# Reshaping a nanobody's loops against a Bacillales protein

The target is a Bacillales protein annotated as a group-specific protein, and the sequence used here may be just one domain of it.

Target sequence: MLTINLDEKQIEKMFLDELKKRLEQLERRHTFWDMKELCRQTCMSENNIKEKFFYDPRFPKYKIGGKWYFPAKECEEFLLTWIKEQPRN

Starting nanobody: DVQLVESGGGVVQPGGSLRLSCVASGYALSRYNMGWYRQAPGKEREKVAHIAWFGFTDYADSAKGRFTISRDESKNTVYLQMNSLRPEDTAAYYCRALYYGSDDSYWGQGTLVTVSS

Modelled complex:
């Protein structure tokens, strides 16, 4: 008789609930961000973005019809690299 | 199902310091944009500090140079170190979590900070 069977089912349910939440969040992601979405995803103002990395040659951006669009996955990869290059202070 | 619990508020003299903590339960903070907001009586809630999921930090003008936001992923905790406190910093302070890629945000219940002589 497994006295920890109840604990295992509780842990399993917690894991499955978290996994389901993560999958639902991924399904709601946009493939491309506009400037408003870039600001929301980075928690930076447009001015901060333009001062910090907007003009970095590695930053993936496309201008279509007078508006800027940013491929979400490539931006995530860029940001993770870029932050490691910033001053520690 | 993210639950946020703030702590560390209290009464302090002008010029004093407090460290606020926000403990998240159930989920790792590495994918969350985290922030501290405050609301004084009769005022609208305002941003104080943010830390993005990738580590970038930003501050309201009123907090720059005095407050520092940080996080400890091993403890699932976000901190706000408040130095050189002033009476106008008196407010309820709230932690906010926004999962990156989501429109939904989560708020803690708040912790009260009172700065008085």
């Amino acid at each position: 008789m497994l006295t920890i069977n109840l604990d295992e089912k509780q842990i399993e349910k917690m894991f499955l609930d978290e996994l389901k939440k993560r999958l639902e969040q991924l399904e709601r992601r946009h493939t491309f961000w506009d400037m408003k979405e870039l600001c929301r995803q980075t928690c930076m103002s447009e001015n901060n973005i333009k001062e910090k990395f907007f003009y970095d040659p590695r930053f993936p951006k496309y201008k279509i019809g007078g508006k800027w669009y940013f491929p979400a996955k490539e931006c995530e990869e860029f940001l993770l690299t870029w932050i490691k290059e910033q001053p520690r202070n | 199902d993210v639950q946020l619990v703030e702590s560390g508020g209290g009464v302090v003299q002008p010029g004093g310091s407090l460290r606020l903590s926000c403990v998240a339960s159930g989920y790792a903070l590495s994918r969350y944009n985290m922030g501290w907001y405050r609301q004084a009586p009769g005022k609208e809630r305002e941003k104080v500090a943010h830390i993005a999921w990738f580590g970038f930090t930003d501050y309201a003008d009123s907090a720059k140079g005095r407050f520092t936001i940080s996080r400890d992923e091993s403890k699932n905790t976000v901190y706000l170190q408040m130095n050189s406190l002033r009476p106008e910093d008196t407010a309820a302070y709230y932690c906010r979590a926004l999962y990156y890629g989501s429109d939904d945000s989560y708020w803690g219940q708040g912790t009260l900070v009172t700065v008085s002589s």

The site combines loop residues, including 26–29, Cys43, Met44 and Asn89, with helical stretches within 37–52 and 76–83. Numbering runs sequentially along each chain, with no antibody scheme. The structures and binding effects here are all computed, and none is measured.

Each candidate makes a few swaps in the nanobody's binding loops (CDR1, CDR2 and CDR3) and is compared with the parent, the best design so far. The first parent has no reliably modelled position on the target.

## F54M, F56M and Y99R

What happens when methionines replace two CDR2 phenylalanines and arginine enters CDR3? The candidate underperforms in silico. It trades three rings for flexible chains, but neither design docks convincingly, so contacts cannot explain the drop.

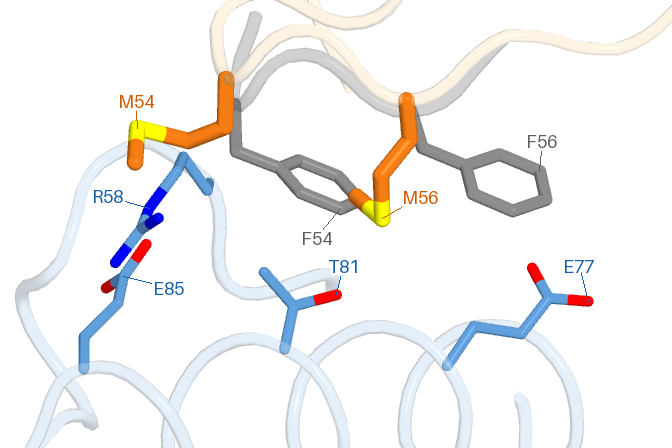
F54M and F56M with the old binder overlaid on the new pose, showing old side chains in gray, new ones in orange and target Arg58, Glu77, Thr81 and Glu85 in blue. Only one of the repeated predictions is pictured each time, with dashes for its possible hydrogen bonds; the discussion ignores those that don't recur across predictions.

## F54H and G101A

How does a more polar CDR2 ring fare alongside an added methyl in CDR3? A weaker binder is expected. The pose remains uncertain, leaving the cause open.

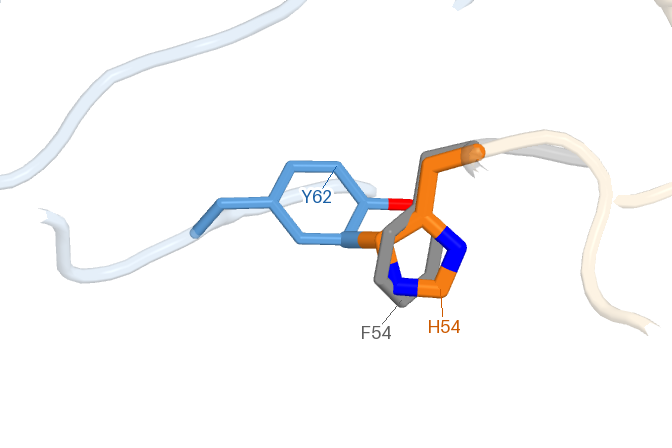
F54H and target Tyr62, with the old binder overlaid on the new pose.

## L98E, G101A and S102G

What if CDR3 gains an acid and its glycine shifts along one place? This candidate underperforms in silico, again without a dependable pose to interpret.

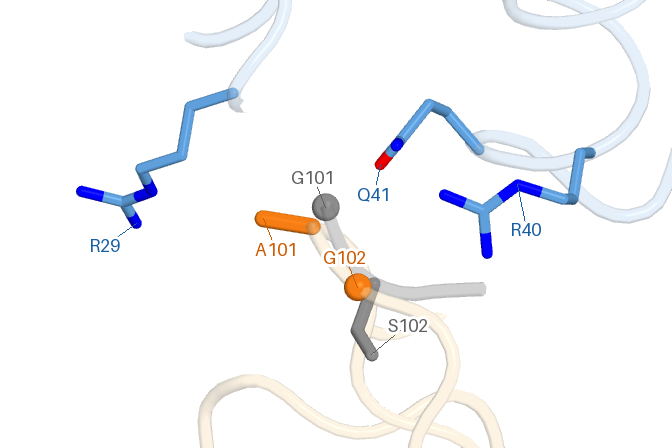
G101A and S102G with target Arg29, Arg40 and Gln41.

## G101P and S102G

What does a proline–glycine pair do in CDR3? It outperforms the parent in silico, and a credible pose emerges. Pro101 grazes target Arg29 and Arg40, while Gly102's backbone hydrogen-bonds to Arg40. Rigid proline beside flexible glycine may favor a suitable turn. Both swaps carry forward.

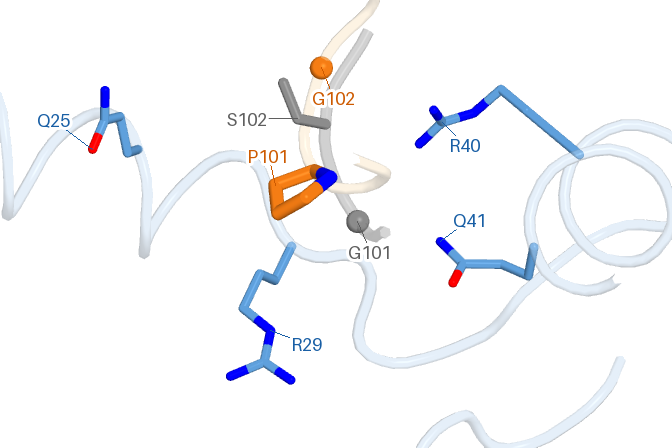
G101P and S102G with target Gln25, Arg29, Arg40 and Gln41.

## F56V and Y100K

Can valine in CDR2 and lysine in CDR3 stand in for aromatics? The result is expected to bind far more weakly. In the parent, Phe56 rests against target Met44, Trp82 and Ile83, while Tyr100 meets Gln41 and hydrogen-bonds to Glu76. The candidate has no clear pose, perhaps because valine cannot span that hydrophobic patch.

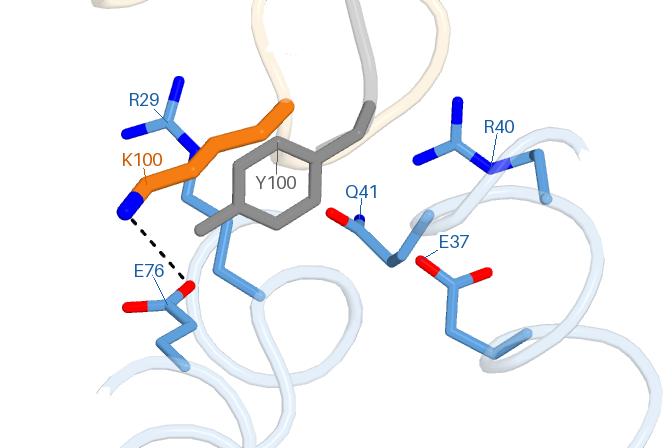
Y100K with target Arg29, Glu37, Arg40, Gln41 and Glu76.

## N33Y, F54I and Y100E

How does one swap in each loop play out? The candidate underperforms badly in silico and loses its defined pose. The parent's Asn33 hydrogen-bonds to the target backbone at Arg40 and Gln41, and Phe54 contacts Thr42, Leu79 and Ile83. Tyrosine may crowd position 33, isoleucine may fit poorly at 54, and Glu100 could repel target Glu76.

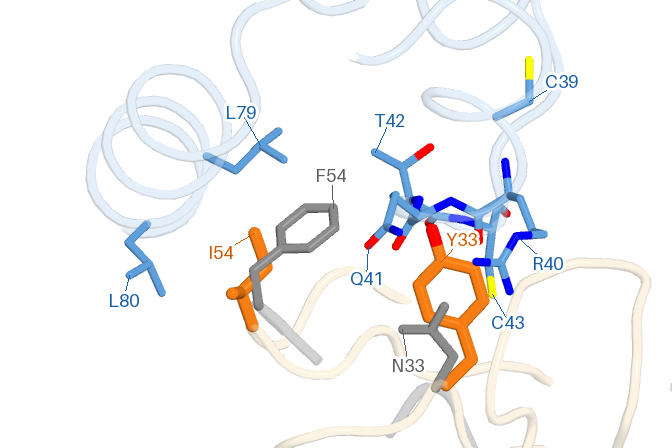
F54I and N33Y overlaid on the parent's pose, with target Arg40, Gln41, Thr42, Cys43 and Leu79.

## Y32F, F56W and Y100R

What comes of removing a CDR1 hydroxyl, enlarging a CDR2 ring and putting arginine in CDR3? A much stronger binder is expected. Trp56 keeps phenylalanine's partners and also reaches target Lys52. Arg100 replaces tyrosine's hydrogen bond to Glu76 with a salt bridge, hydrogen-bonds to Gln41 and adds backbone hydrogen bonds involving Arg40 and Gln41. Position 32 makes no lasting contact either way.

Nearby, binder Trp53 picks up Leu79, and Tyr99's backbone bonds to Arg40. Broader packing and charge pairing plausibly share the credit, though neither is tested alone. All three swaps are kept.

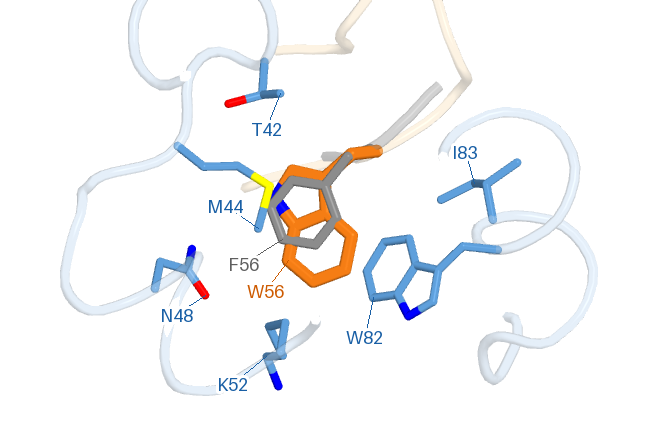
F56W with target Met44, Lys52, Trp82 and Ile83.

## R31E, F54M and T57Q

What about reversing a CDR1 charge while placing methionine and glutamine in CDR2? This one underperforms heavily in silico, and its placement becomes uncertain. Arg31 has no stable partner in the parent, but Thr57 hydrogen-bonds to target Asn89 and Phe54 lies against Thr42, Leu79, Trp82 and Ile83. Methionine may fill that space less well than a flat ring.

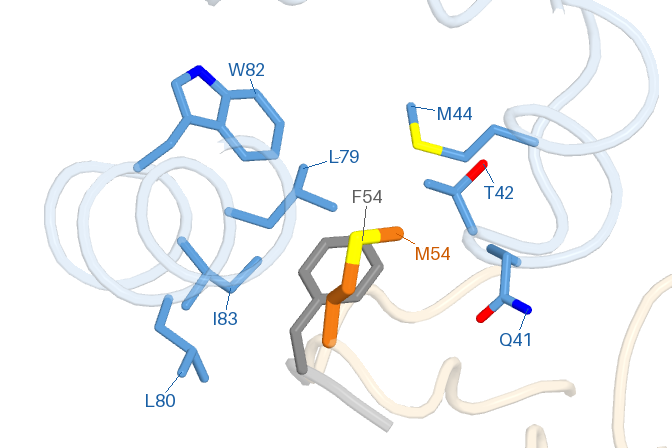
F54M overlaid on the parent's pose, with target Thr42, Leu79, Trp82 and Ile83.

## N33D, Y59T and L98F

How do an acid in CDR1, a smaller CDR2 residue and a CDR3 ring combine? Expected binding is far weaker, with no trustworthy pose. The parent's Tyr59 has no regular contact and Leu98 only brushes target Cys43. That points tentatively to Asn33, since aspartate cannot donate side-chain hydrogen bonds to the target backbone as asparagine can.

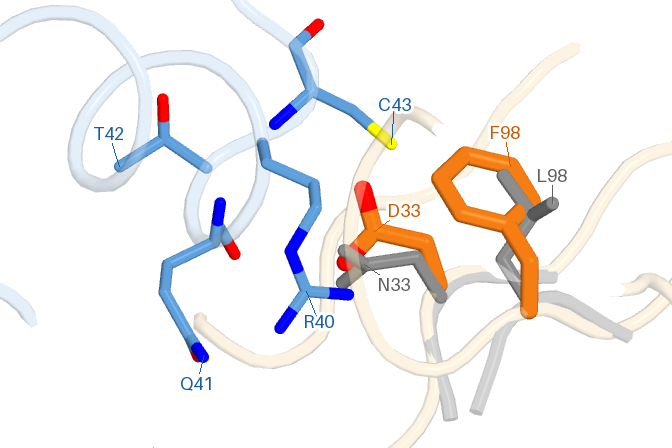
N33D and L98F overlaid on the parent's pose, with target Arg40, Gln41, Thr42 and Cys43.

## H50Y and W56I

What if CDR2 grows at one position and shrinks at another? The candidate underperforms by a wide margin in silico and no longer docks clearly. Tyrosine may be too bulky where His50 meets target Cys43, and isoleucine, like valine earlier, may cover too little of Trp56's patch.

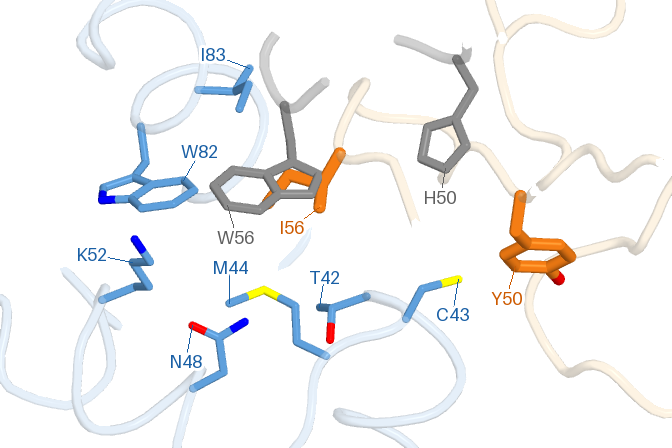
W56I and H50Y with target Cys43, Met44, Lys52, Trp82 and Ile83.

## A28S, Y99F and P101Y

What follows from a CDR1 serine, one hydroxyl fewer at 99 and a ring at 101? The trio outperforms the parent in silico. Where Pro101 only skims the target, Tyr101 lies against Glu27 and Arg29 and forms a backbone-to-backbone hydrogen bond with Arg28. Phe99 retains the backbone bond to Arg40 and adds contact with Glu27. The rings probably suit the long stems of these charged side chains.

Position 28 of the binder stays out of steady contact. Elsewhere, its Arg31 gains a salt bridge to Glu27 and Ala52 settles against Thr42 and Cys43, while Trp53 loses Leu79. This becomes the parent.

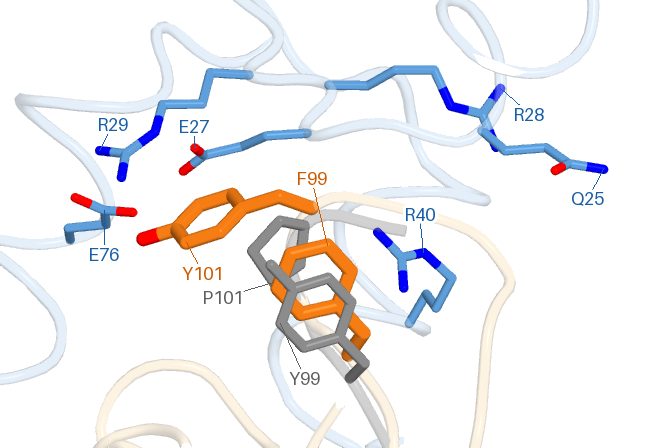
P101Y and Y99F with target Glu27, Arg28, Arg29 and Arg40.

## W53I and F99Y

How does isoleucine in CDR2 pair with restoring CDR3's Tyr99? The candidate is expected to be a far weaker binder, and its pose is unresolved. Trp53 hydrogen-bonds to the backbone of target Gln41 and contacts Glu76 and Leu80, whereas isoleucine has neither its ring nor its NH. Earlier parents dock with Tyr99, making W53I the likelier cause.

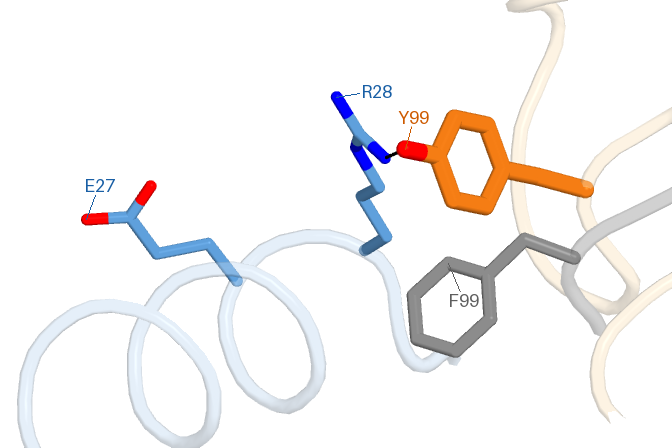
F99Y with target Glu27 and Arg28.

## F54S and Y101F

What happens with serine in CDR2 and phenylalanine in CDR3? The pair underperforms sharply in silico, leaving no reliable pose. Phe101 could in principle preserve tyrosine's packing and backbone bond, so the more probable loss is Phe54's hydrophobic contact, which small, polar serine cannot supply.

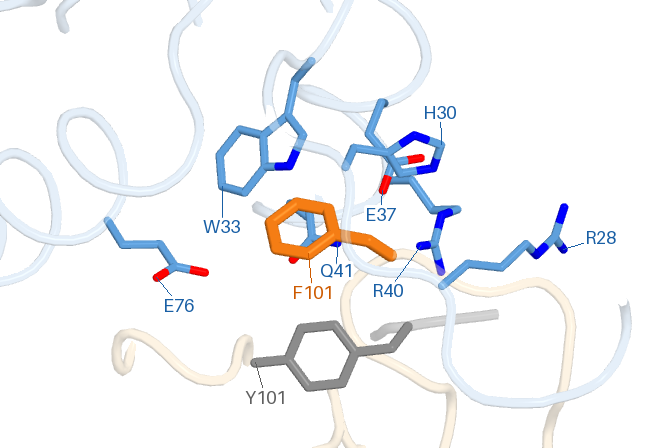
Y101F overlaid on the parent's pose, with target Arg28, His30, Glu37 and Arg40.

## F54Y, D58E and Y101P

Do two conservative CDR2 swaps work with a return to Pro101? A much weaker binder is expected, with no settled placement. Asp58 only grazes target Cys43 in the parent. Proline gives up Tyr101's ring, though earlier parents accommodate it, and Tyr54 may push a hydroxyl into hydrophobic surroundings.

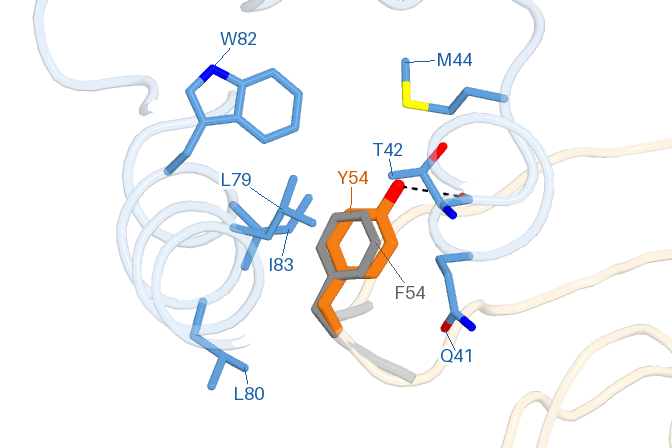
F54Y with target Thr42, Leu79, Trp82 and Ile83.

## N33S and W56F

What do smaller relatives do in CDR1 and CDR2? They underperform greatly in silico, though a pose survives. Ser33 lacks asparagine's hydrogen bonds and merely brushes target Gln41 and Cys43, while Phe56 keeps only Met44. Binder Trp53 gains a hydrogen bond to Gln41, but Arg100 loses one, and Arg31 and Phe99 let go of Glu27. Since Phe56 packs more widely in an earlier parent, N33S may be loosening the whole interface.

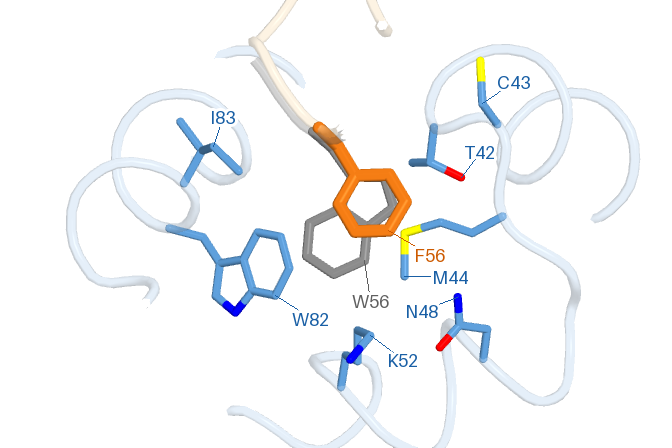
W56F with target Met44, Lys52, Trp82 and Ile83.

## F54Y and Y101G

How does CDR2's Tyr54 fare with glycine in CDR3? Far weaker binding is expected, and the pose again becomes uncertain. Glycine has no side chain to lay against target Glu27 and Arg29. The hydroxyl at 54 may also interfere, but the effects cannot be separated.

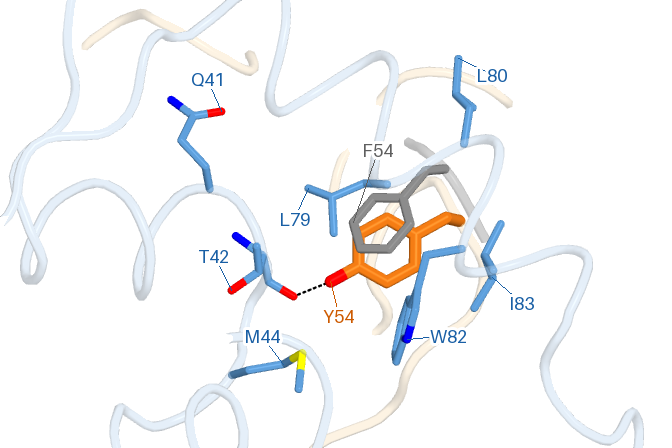
F54Y with target Thr42, Leu79, Trp82 and Ile83.

## F99M, G102H and D103E

What if CDR3 takes methionine, histidine and a longer acid? The candidate underperforms in silico. Positions 99 and 102 keep their backbone bonds to target Arg40, which need no particular side chain. However, Met99 loses the packing on Glu27, and Glu103 loses Asp103's salt bridge to Arg28, perhaps through its extra length. Binder Arg31's salt bridge and Ala52's contacts also disappear.

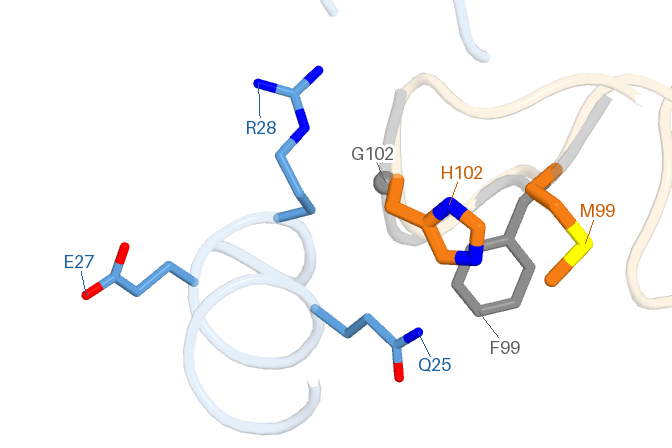
G102H and F99M with target Gln25, Glu27 and Arg28.

## What this target wants

The best design is the one produced by A28S, Y99F and P101Y, and it far outperforms the start in silico, with a confidently modelled interface. It differs from the start by A28S, Y32F, F56W, Y99F, Y100R, G101Y and S102G.

Final sequence: DVQLVESGGGVVQPGGSLRLSCVASGYSLSRFNMGWYRQAPGKEREKVAHIAWFGWTDYADSAKGRFTISRDESKNTVYLQMNSLRPEDTAAYYCRALFRYGDDSYWGQGTLVTVSS

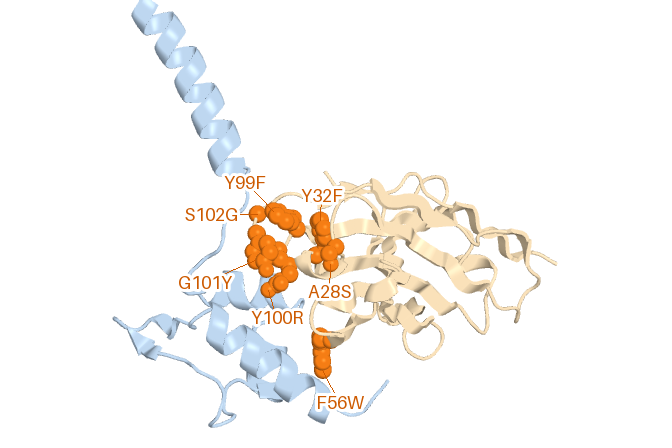
The final complex, with the target pale blue, the binder pale orange and side chains that differ from the start as orange spheres.

Because swaps always come in groups, preferences at single positions are inferences. The predictions favor large aromatics in CDR2: Trp53 against target Glu76 and Leu80, and Phe54 and Trp56 over the patch formed by Met44, Leu79, Trp82 and Ile83. In CDR1, they favor Asn33, a compact hydrogen-bond donor facing the target backbone at Arg40 and Gln41.

In CDR3, they favor rings at 99 and 101 against the target's Glu27–Arg29 loop, and a backbone placed to bond with Arg40. Matched charges complete the interface: binder Arg100 with Glu76, Asp103 with Arg28, and Arg31 with Glu27, although Arg31 also sits near the like-charged Arg29.

The predictions argue against shrinking the CDR2 rings, adding polarity at 54, replacing Asn33 or facing Glu76 with an acid. Even close chemical relatives deserve caution, since every candidate that alters Asn33 or Phe54 underperforms in silico.